# Side-chain swaps in a nanobody against a pyrophosphokinase

The target was 2-amino-4-hydroxy-6-hydroxymethyldihydropteridine pyrophosphokinase from unclassified Candidatus Omnitrophota.

Target sequence: MPLVFLGVGSNLGDREARLDEAAERLTATPGIGHLRFSPVYETDPVDASGGKFLNAVWSFETRMRPREVLAVLQTLEVKAGRVRKARNEPRPLDLDLLTYGDAIIREDGLIVPHPRMHERYFVLKPFCDLAPEWIHPELGQTARDLLLKVEGMD

Starting nanobody, numbered sequentially along the chain: EVQLQESGGGLVQAGGSLRLSCAASGRTSRIFIRGWFRQAPGKEREFVAEIYTSFPKQYYADSVKGRFTISRDNAKNTVYLQMNSLKPEDTAVYYCAALTVLSGPYYYWGQGTQVTVSS

This is the structural model for those sequences.
């Protein structure tokens, strides 16, 4: 079964409850199993208009196809109160498909591995806590190596 | 803040059965997953079974599938591991485990209970 890594974030409302609810709904989804969680990281936004983000990376096993996984994630975001009005609005729940096994997918609205995961500390840090030896299929580098690269640039 | 206490371990002949129990106390409302792990002498702790607190969904290691059954009684904050058709290779210390979304990847652990399967 493919192992899927998922970016999870929240900066609006009861952020911990949003993470708990997302985990429950993922678990209730047929075909999703063995859900695991990284540590949760809290980051300050750089501007005063946003609340602090909670960020994590989760993993699960599934036989669902990548497009089906994406549809589940989008549905869960809507159920958590996502409103697609304007750019940069606070998000009650963000669920980003990061990886799907060792697949490389470049389709409209479905890009795996996530095109910016290797540039994002808030993804790489919790990802590395779960799977430091994971190898990015396009870049040929481990999650640990990618994290060190991002930490070295800041 | 979550405390776990196992019971029901002991000595049993191969082919026999045991039922383990794990009572949870403290701040139990946030527990998402309850499970069992085991550790044989000289080996790393390995996953055995897990159950979700809010869903009838269970997951088993391949080595125990069809022989072991995990169940829960939420009113008693207790999970059970029914172990049937026991083999000598099931001999281990069995640990109860609990996971919250926010505490991951770190489990809360019980003290362990010894299971010994004689041939």
């Amino acid at each position: 079964m493919p192992l899927v890594f998922l970016g999870v974030g929240s900066n609006l409302g009861d952020r911990e409850a949003r993470l708990d609810e997302a985990a429950e709904r993922l678990t209730a989804t047929p075909g999703i199993g063995h859900l695991r969680f990284s540590p949760v990281y809290e980051t300050d936004p750089v501007d005063a208009s946003g609340g602090k983000f909670l960020n994590a990376v989760w993993s699960f096993e599934t036989r669902m196809r990548p497009r089906e996984v994406l549809a589940v994630l989008q549905t869960l975001e809507v159920k958590a109160g996502r409103v697609r009005k304007a750019r940069n609005e606070p998000r009650p729940l963000d669920l980003d498909l990061l990886t799907y096994g060792d697949a490389i997918i470049r389709e409209d609205g479905l890009i795996v591995p996530h095109p910016r995961m290797h540039e994002r500390y808030f993804v790489l840090k919790p990802f590395c806590d779960l799977a430091p030896e994971w190898i990015h299929p396009e870049l040929g580098q481990t999650a640990r190596d990618l994290l060190l690269k991002v930490e070295g640039m800041d | 803040e979550v405390q776990l206490q196992e019971s029901g371990g002991g000595l049993v002949q191969a082919g026999g059965s045991l039922r383990l129990s794990c009572a949870a106390s403290g701040r139990t409302s946030r527990i998402f997953i309850r499970g069992w792990f085991r550790q044989a002498p000289g080996k790393e702790r390995e996953f055995v079974a897990e159950i979700y607190t809010s869903f009838p969904k269970q997951y088993y290691a391949d080595s125990v599938k069809g022989r072991f059954t995990i169940s829960r009684d939420n009113a008693k904050n207790t999970v059970y591991l029914q172990m049937n058709s026991l083999k000598p290779e099931d001999t281990a210390v069995y640990y109860c485990a609990a996971l919250t979304v926010l505490s991951g990847p770190y489990y809360y652990w019980g003290q362990g209970t010894q299971v010994t399967v004689s041939s």

All structures and changes in binding were computed, and none was measured.

## 1. S54A

S54A seemed inconsequential for predicted binding, so the starting design remained the reference, meaning the best design so far. In CDR2, alanine rested against target E24, which serine had only grazed, but binder F55 lost its contact with that residue.

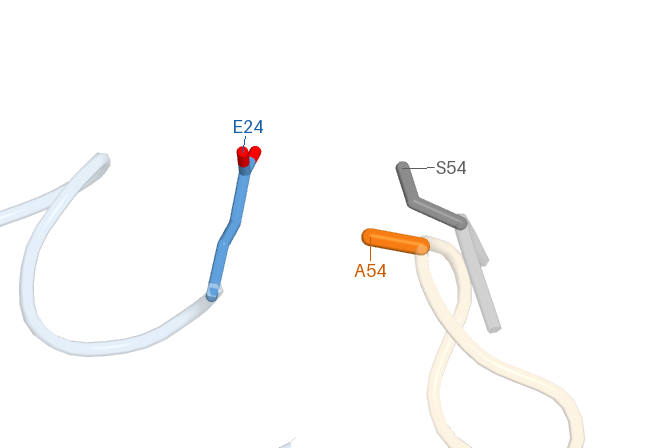
S54A beside target E24, with the old side chain gray, the new one orange and the target blue. Here and below, any dashes link polar atoms that lie close in one sampled model; the description keeps to bonds found in a majority of the models.

## 2. F32W/Y59K

F32W/Y59K was a heavy loser in modelled binding. Binder F32 in CDR1 had lain against target A23, E24, L35 and F37, and Y59 in CDR2 against target H34. The mutant could not be placed reliably, and this result alone could not separate the swaps.

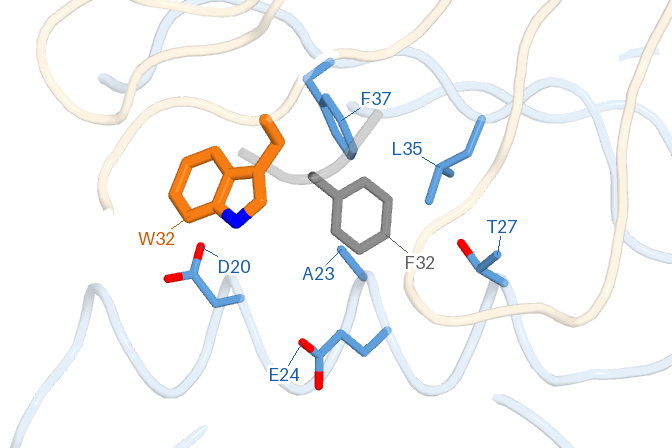
F32W overlaid on the earlier pose, near target A23, E24, L35 and F37.

## 3. Y107E

Mutant Y107E gave a large loss of predicted affinity. The CDR3 tyrosine had only brushed target R36, and the mutant had no dependable binding mode. Glutamate might have been expected to suit a nearby arginine, so the contacts did not explain the loss.

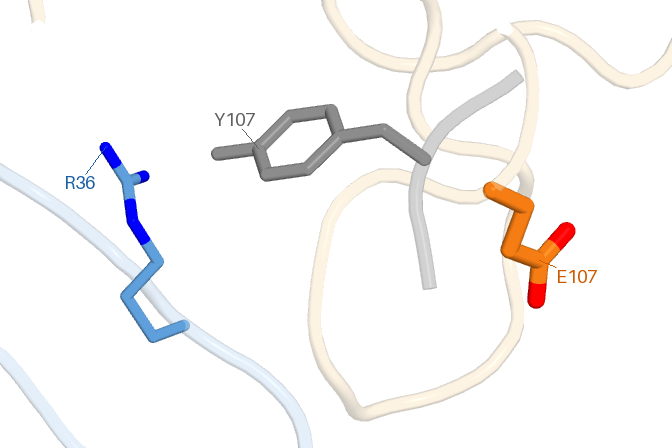
Y107E overlaid on the earlier pose, beside target R36.

## 4. F32W

Compared with the reference, the computed outcome for F32W alone was a large loss. No credible complex emerged, so this swap was sufficient to account for mutant 2. Tryptophan was probably too bulky for the space between the target helix bearing A23 and the strand bearing F37.

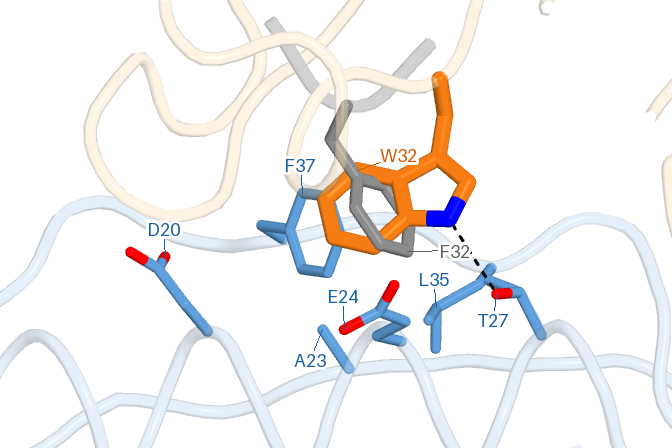
F32W among target A23, E24, L35 and F37.

## 5. F55L

F55L appeared to make little difference to predicted binding. Leucine in CDR2 kept the contacts with target T27 and A28 but not E24, while binder F32 and K57 lost packing against target L35 and T27, respectively. The aromatic ring seemed dispensable.

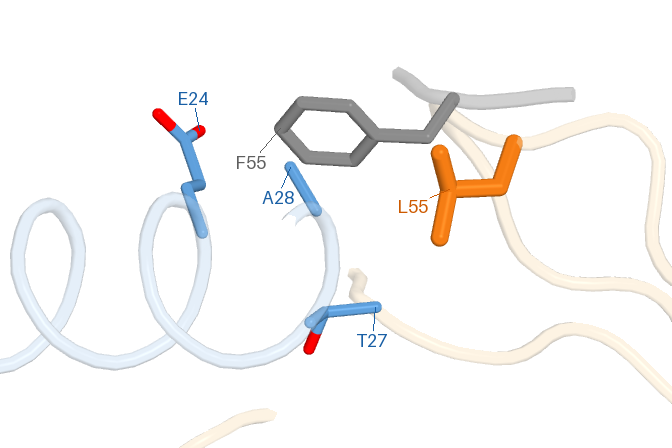
F55L beside target E24, T27 and A28.

## 6. Y59F

Y59F counted as neutral for modelled binding. The CDR2 ring stayed against target H34 and also reached G33, while binder F55 lost contact with target E24. The tyrosine hydroxyl apparently contributed little.

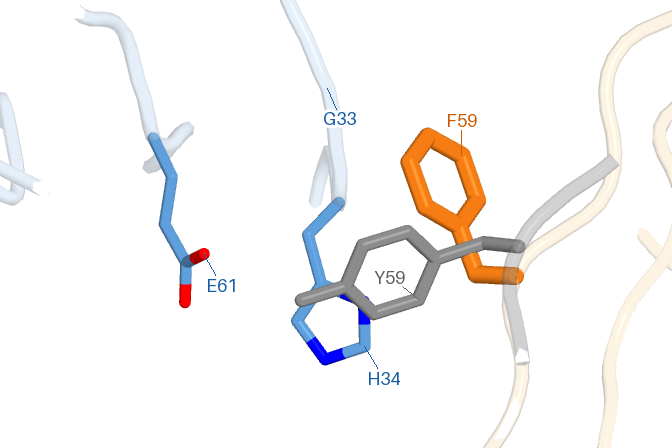
Y59F with target G33, H34 and E61.

## 7. V101H

Mutant V101H showed a steep fall in predicted affinity. The CDR3 valine had occupied a hydrophobic patch formed by target L19, F37 and W58. Histidine, larger and more polar, probably fitted this patch poorly, and the binder's position became uncertain.

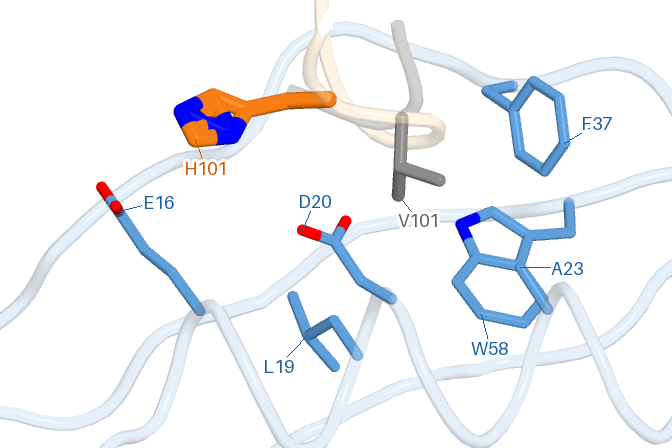
V101H facing target L19, F37 and W58.

## 8. V101A

Against the reference, V101A was a large computed loss. This mutant also lacked a reliable pose. Alanine offered less nonpolar surface to target L19, F37 and W58, perhaps too little with the rest of the starting sequence unchanged.

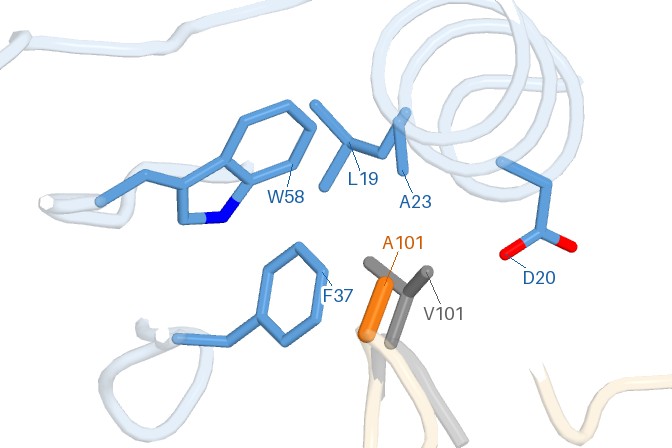
V101A facing target L19, F37 and W58.

## 9. F32V

F32V appeared strongly favorable to predicted binding, and the mutant became the reference. Valine kept only target F37 among the ring's former partners. Binder S54, Y59 and L102 gained contacts with target E24, G33 and V40, respectively, while binder F55 left target E24 and T27. Together with the tryptophan result, this suggested that less bulk here let the surrounding loops settle better.

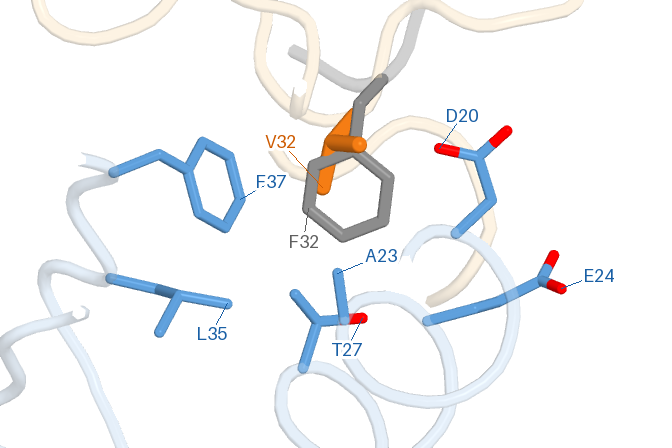
F32V among target A23, E24, L35 and F37.

## 10. T100R

T100R was neutral for modelled binding and was not kept. Both threonine and arginine at this CDR3 position merely skimmed target F37, and the new charge found no partner. Binder V101 gained target A23, and binder L102 shifted from target V40 to L19.

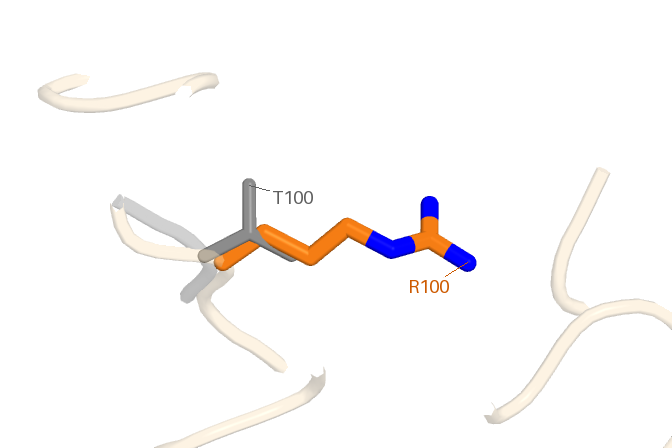
T100R, with no target residue near enough to be drawn.

## 11. F55N/V101A

Mutant F55N/V101A lost predicted affinity. Asparagine traded packing against target A28 for a hydrogen bond to the T27 backbone, and alanine kept target F37 but lost L19 and W58. New contacts from binder I33 and L102 evidently did not compensate. Thinner coverage of the hydrophobic patch was a plausible cause, although neither swap was isolated in this reference.

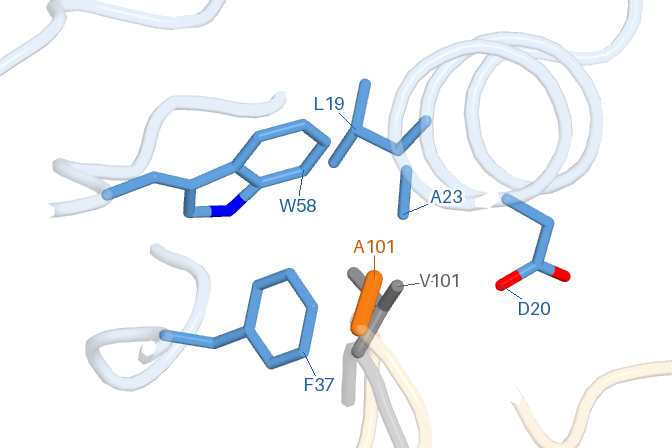
V101A near target L19, F37 and W58.

## 12. Y52L

Relative to the reference, the predicted outcome for Y52L was a large loss. The CDR2 tyrosine had lain against target T27 and hydrogen-bonded to the backbone of H34 and L35. Leucine retained only the T27 contact, and binder V32 lost target F37. Leucine's side chain cannot form hydrogen bonds, so the swap probably removed an anchor to the target strand.

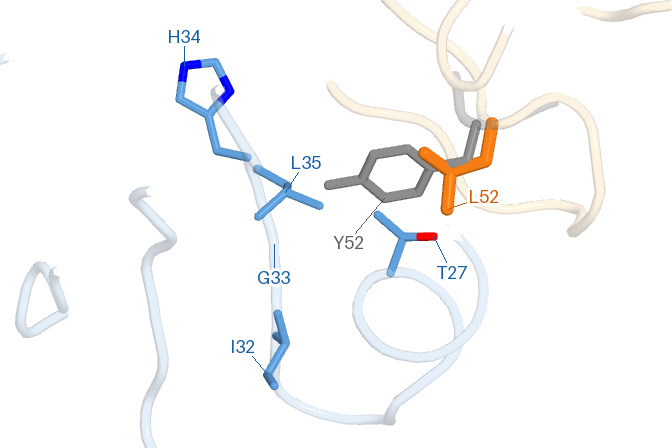
Y52L beside target T27, H34 and L35.

## 13. G104Q

G104Q seemed highly unfavorable to predicted binding. The CDR3 glycine had lightly touched target F37, S38 and P39, and the mutant yielded no trustworthy complex. Glutamine may have crowded this strand or prevented a loop shape that depended on glycine's flexibility.

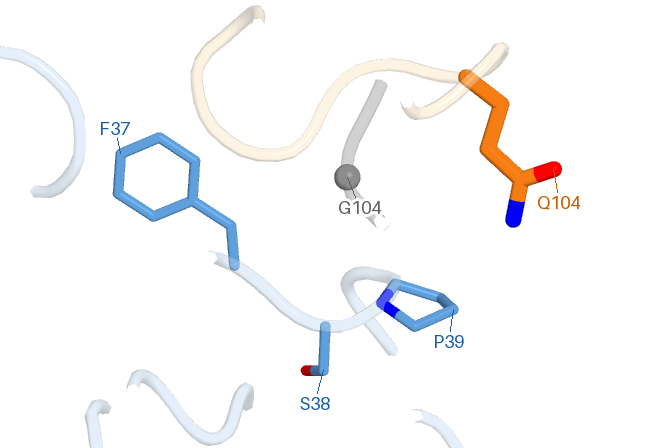
G104Q overlaid on the earlier pose, near target F37, S38 and P39.

## 14. I33E/P105F

I33E/P105F lost by a wide margin in modelled binding. Binder I33 in CDR1 had grazed target L35 and R36, and P105 in CDR3 had rested on target S38 and P39. The mutant had no well-defined pose. A partly buried charge or the replacement of a rigid proline with a bulky ring could each have been responsible.

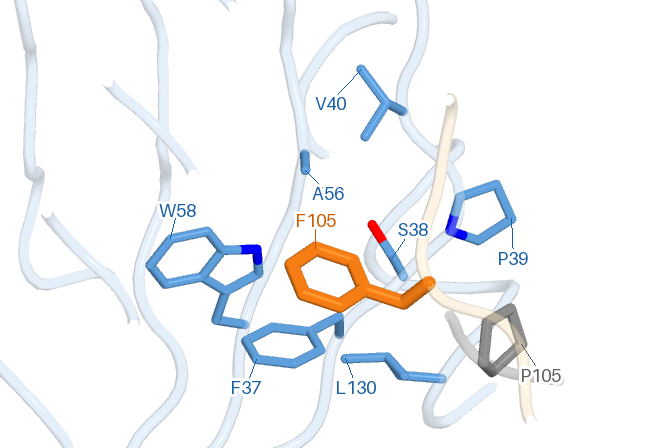
P105F overlaid on the earlier pose, near target F37, S38, P39 and V40.

## 15. R30N/V32L

Mutant R30N/V32L had lower predicted affinity. In CDR1, asparagine gave up the arginine's salt bridges to target E16 and D20 and made no lasting contact. Leucine reached target A23, E24 and T27 as well as F37, while binder L102 lost target V40. Either the missing charge or the restored bulk could have explained the decline.

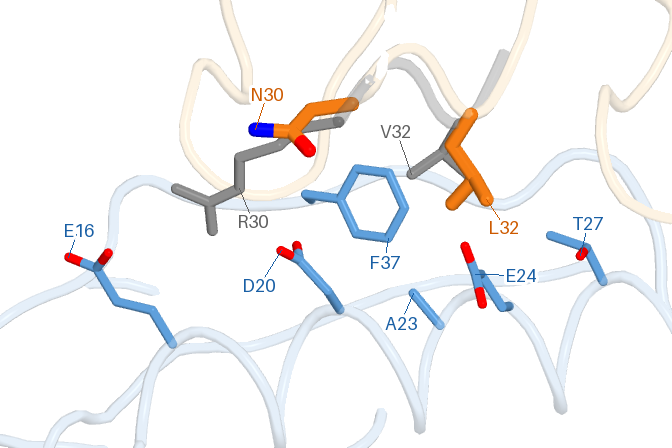
R30N/V32L with target E16, D20, A23, E24, T27 and F37.

## 16. E50H

Set against the reference, E50H was a severe computed loss. The CDR2 glutamate had formed a salt bridge with target R36, and the mutant could not be positioned with confidence. Histidine lacks the negative charge, suggesting that this pairing helped hold the binder in place.

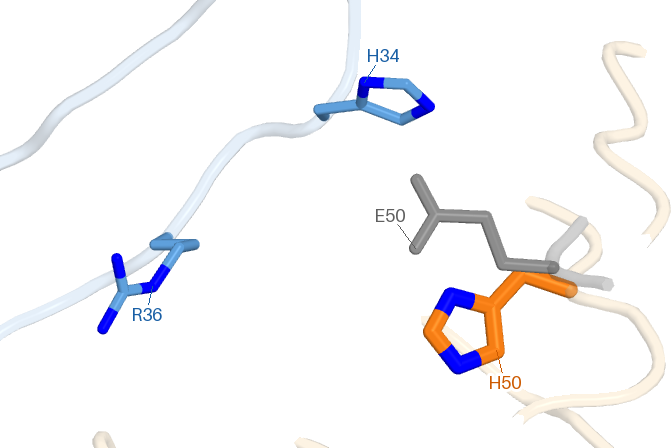
E50H beside target H34 and R36.

## 17. T100R/V101A

T100R/V101A appeared favorable to predicted binding, and both swaps joined F32V in the reference. R100 now formed a salt bridge with target D20, while A101 kept target F37 and W58 but lost L19. Binder R30 exchanged its bridge to target E16 for one to E24, binder V32 gained target A23, and binder S54 lost its contacts with target E24. Because T100R alone had been neutral, the smaller neighbor may have allowed arginine to reach the acidic helix.

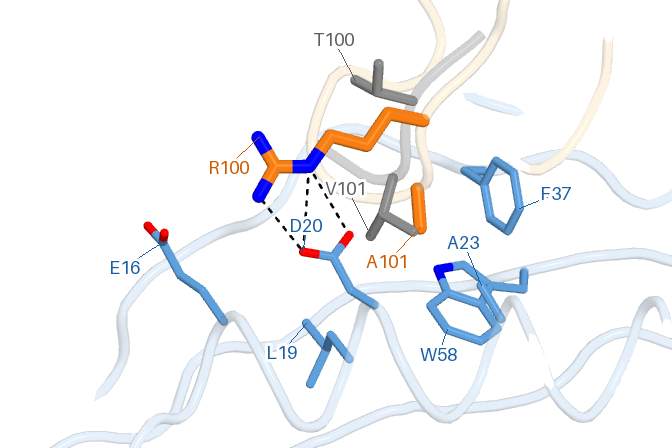
T100R/V101A with target L19, D20, F37 and W58.

## 18. K57S

K57S was a winner for modelled binding and was kept. The CDR2 lysine had hydrogen-bonded to the target backbone in the starting design, but by now only brushed target T29, G31 and I32. Serine made no persistent contact, so the contacts left the gain unexplained.

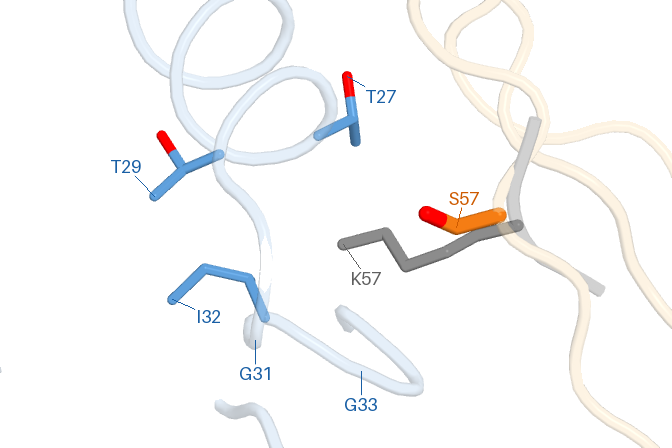
K57S near target T27, T29, G31 and I32.

## The best design and what the predictions favored

The best design, F32V/K57S/T100R/V101A, had far better predicted binding than the start and a confidently modelled interface.

Final sequence: EVQLQESGGGLVQAGGSLRLSCAASGRTSRIVIRGWFRQAPGKEREFVAEIYTSFPSQYYADSVKGRFTISRDNAKNTVYLQMNSLKPEDTAVYYCAALRALSGPYYYWGQGTQVTVSS

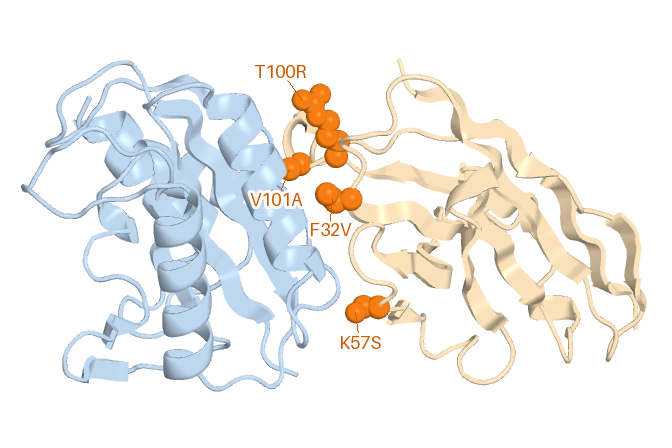
The final complex, with the target pale blue, the binder pale orange and the side chains changed from the start as orange spheres.

The predictions favored a binder that covered the hydrophobic surface around target F37 and W58 with modest nonpolar side chains, supplied by V32, L99 and A101, while binder L102 lay against target L19. Complementary charges flanked this core: binder R30 and R100 paired with target D20, and binder E50 with target R36. Binder Y52 combined packing with hydrogen bonds to the target backbone at I32, H34 and L35. Along the target strand, binder F47 and Y59 rested on H34, binder Y107 hydrogen-bonded to R36, and binder P105 met P39.

The predictions disfavored large aromatics at binder position 32, histidine at 50 or 101, leucine at 52, glutamine in place of G104 and glutamate at 107. Conservative swaps at 55 and 59 were tolerated. Alanine at 101 was favored only alongside V32 and R100, so a swap that failed in one sequence could still be useful with different neighbors.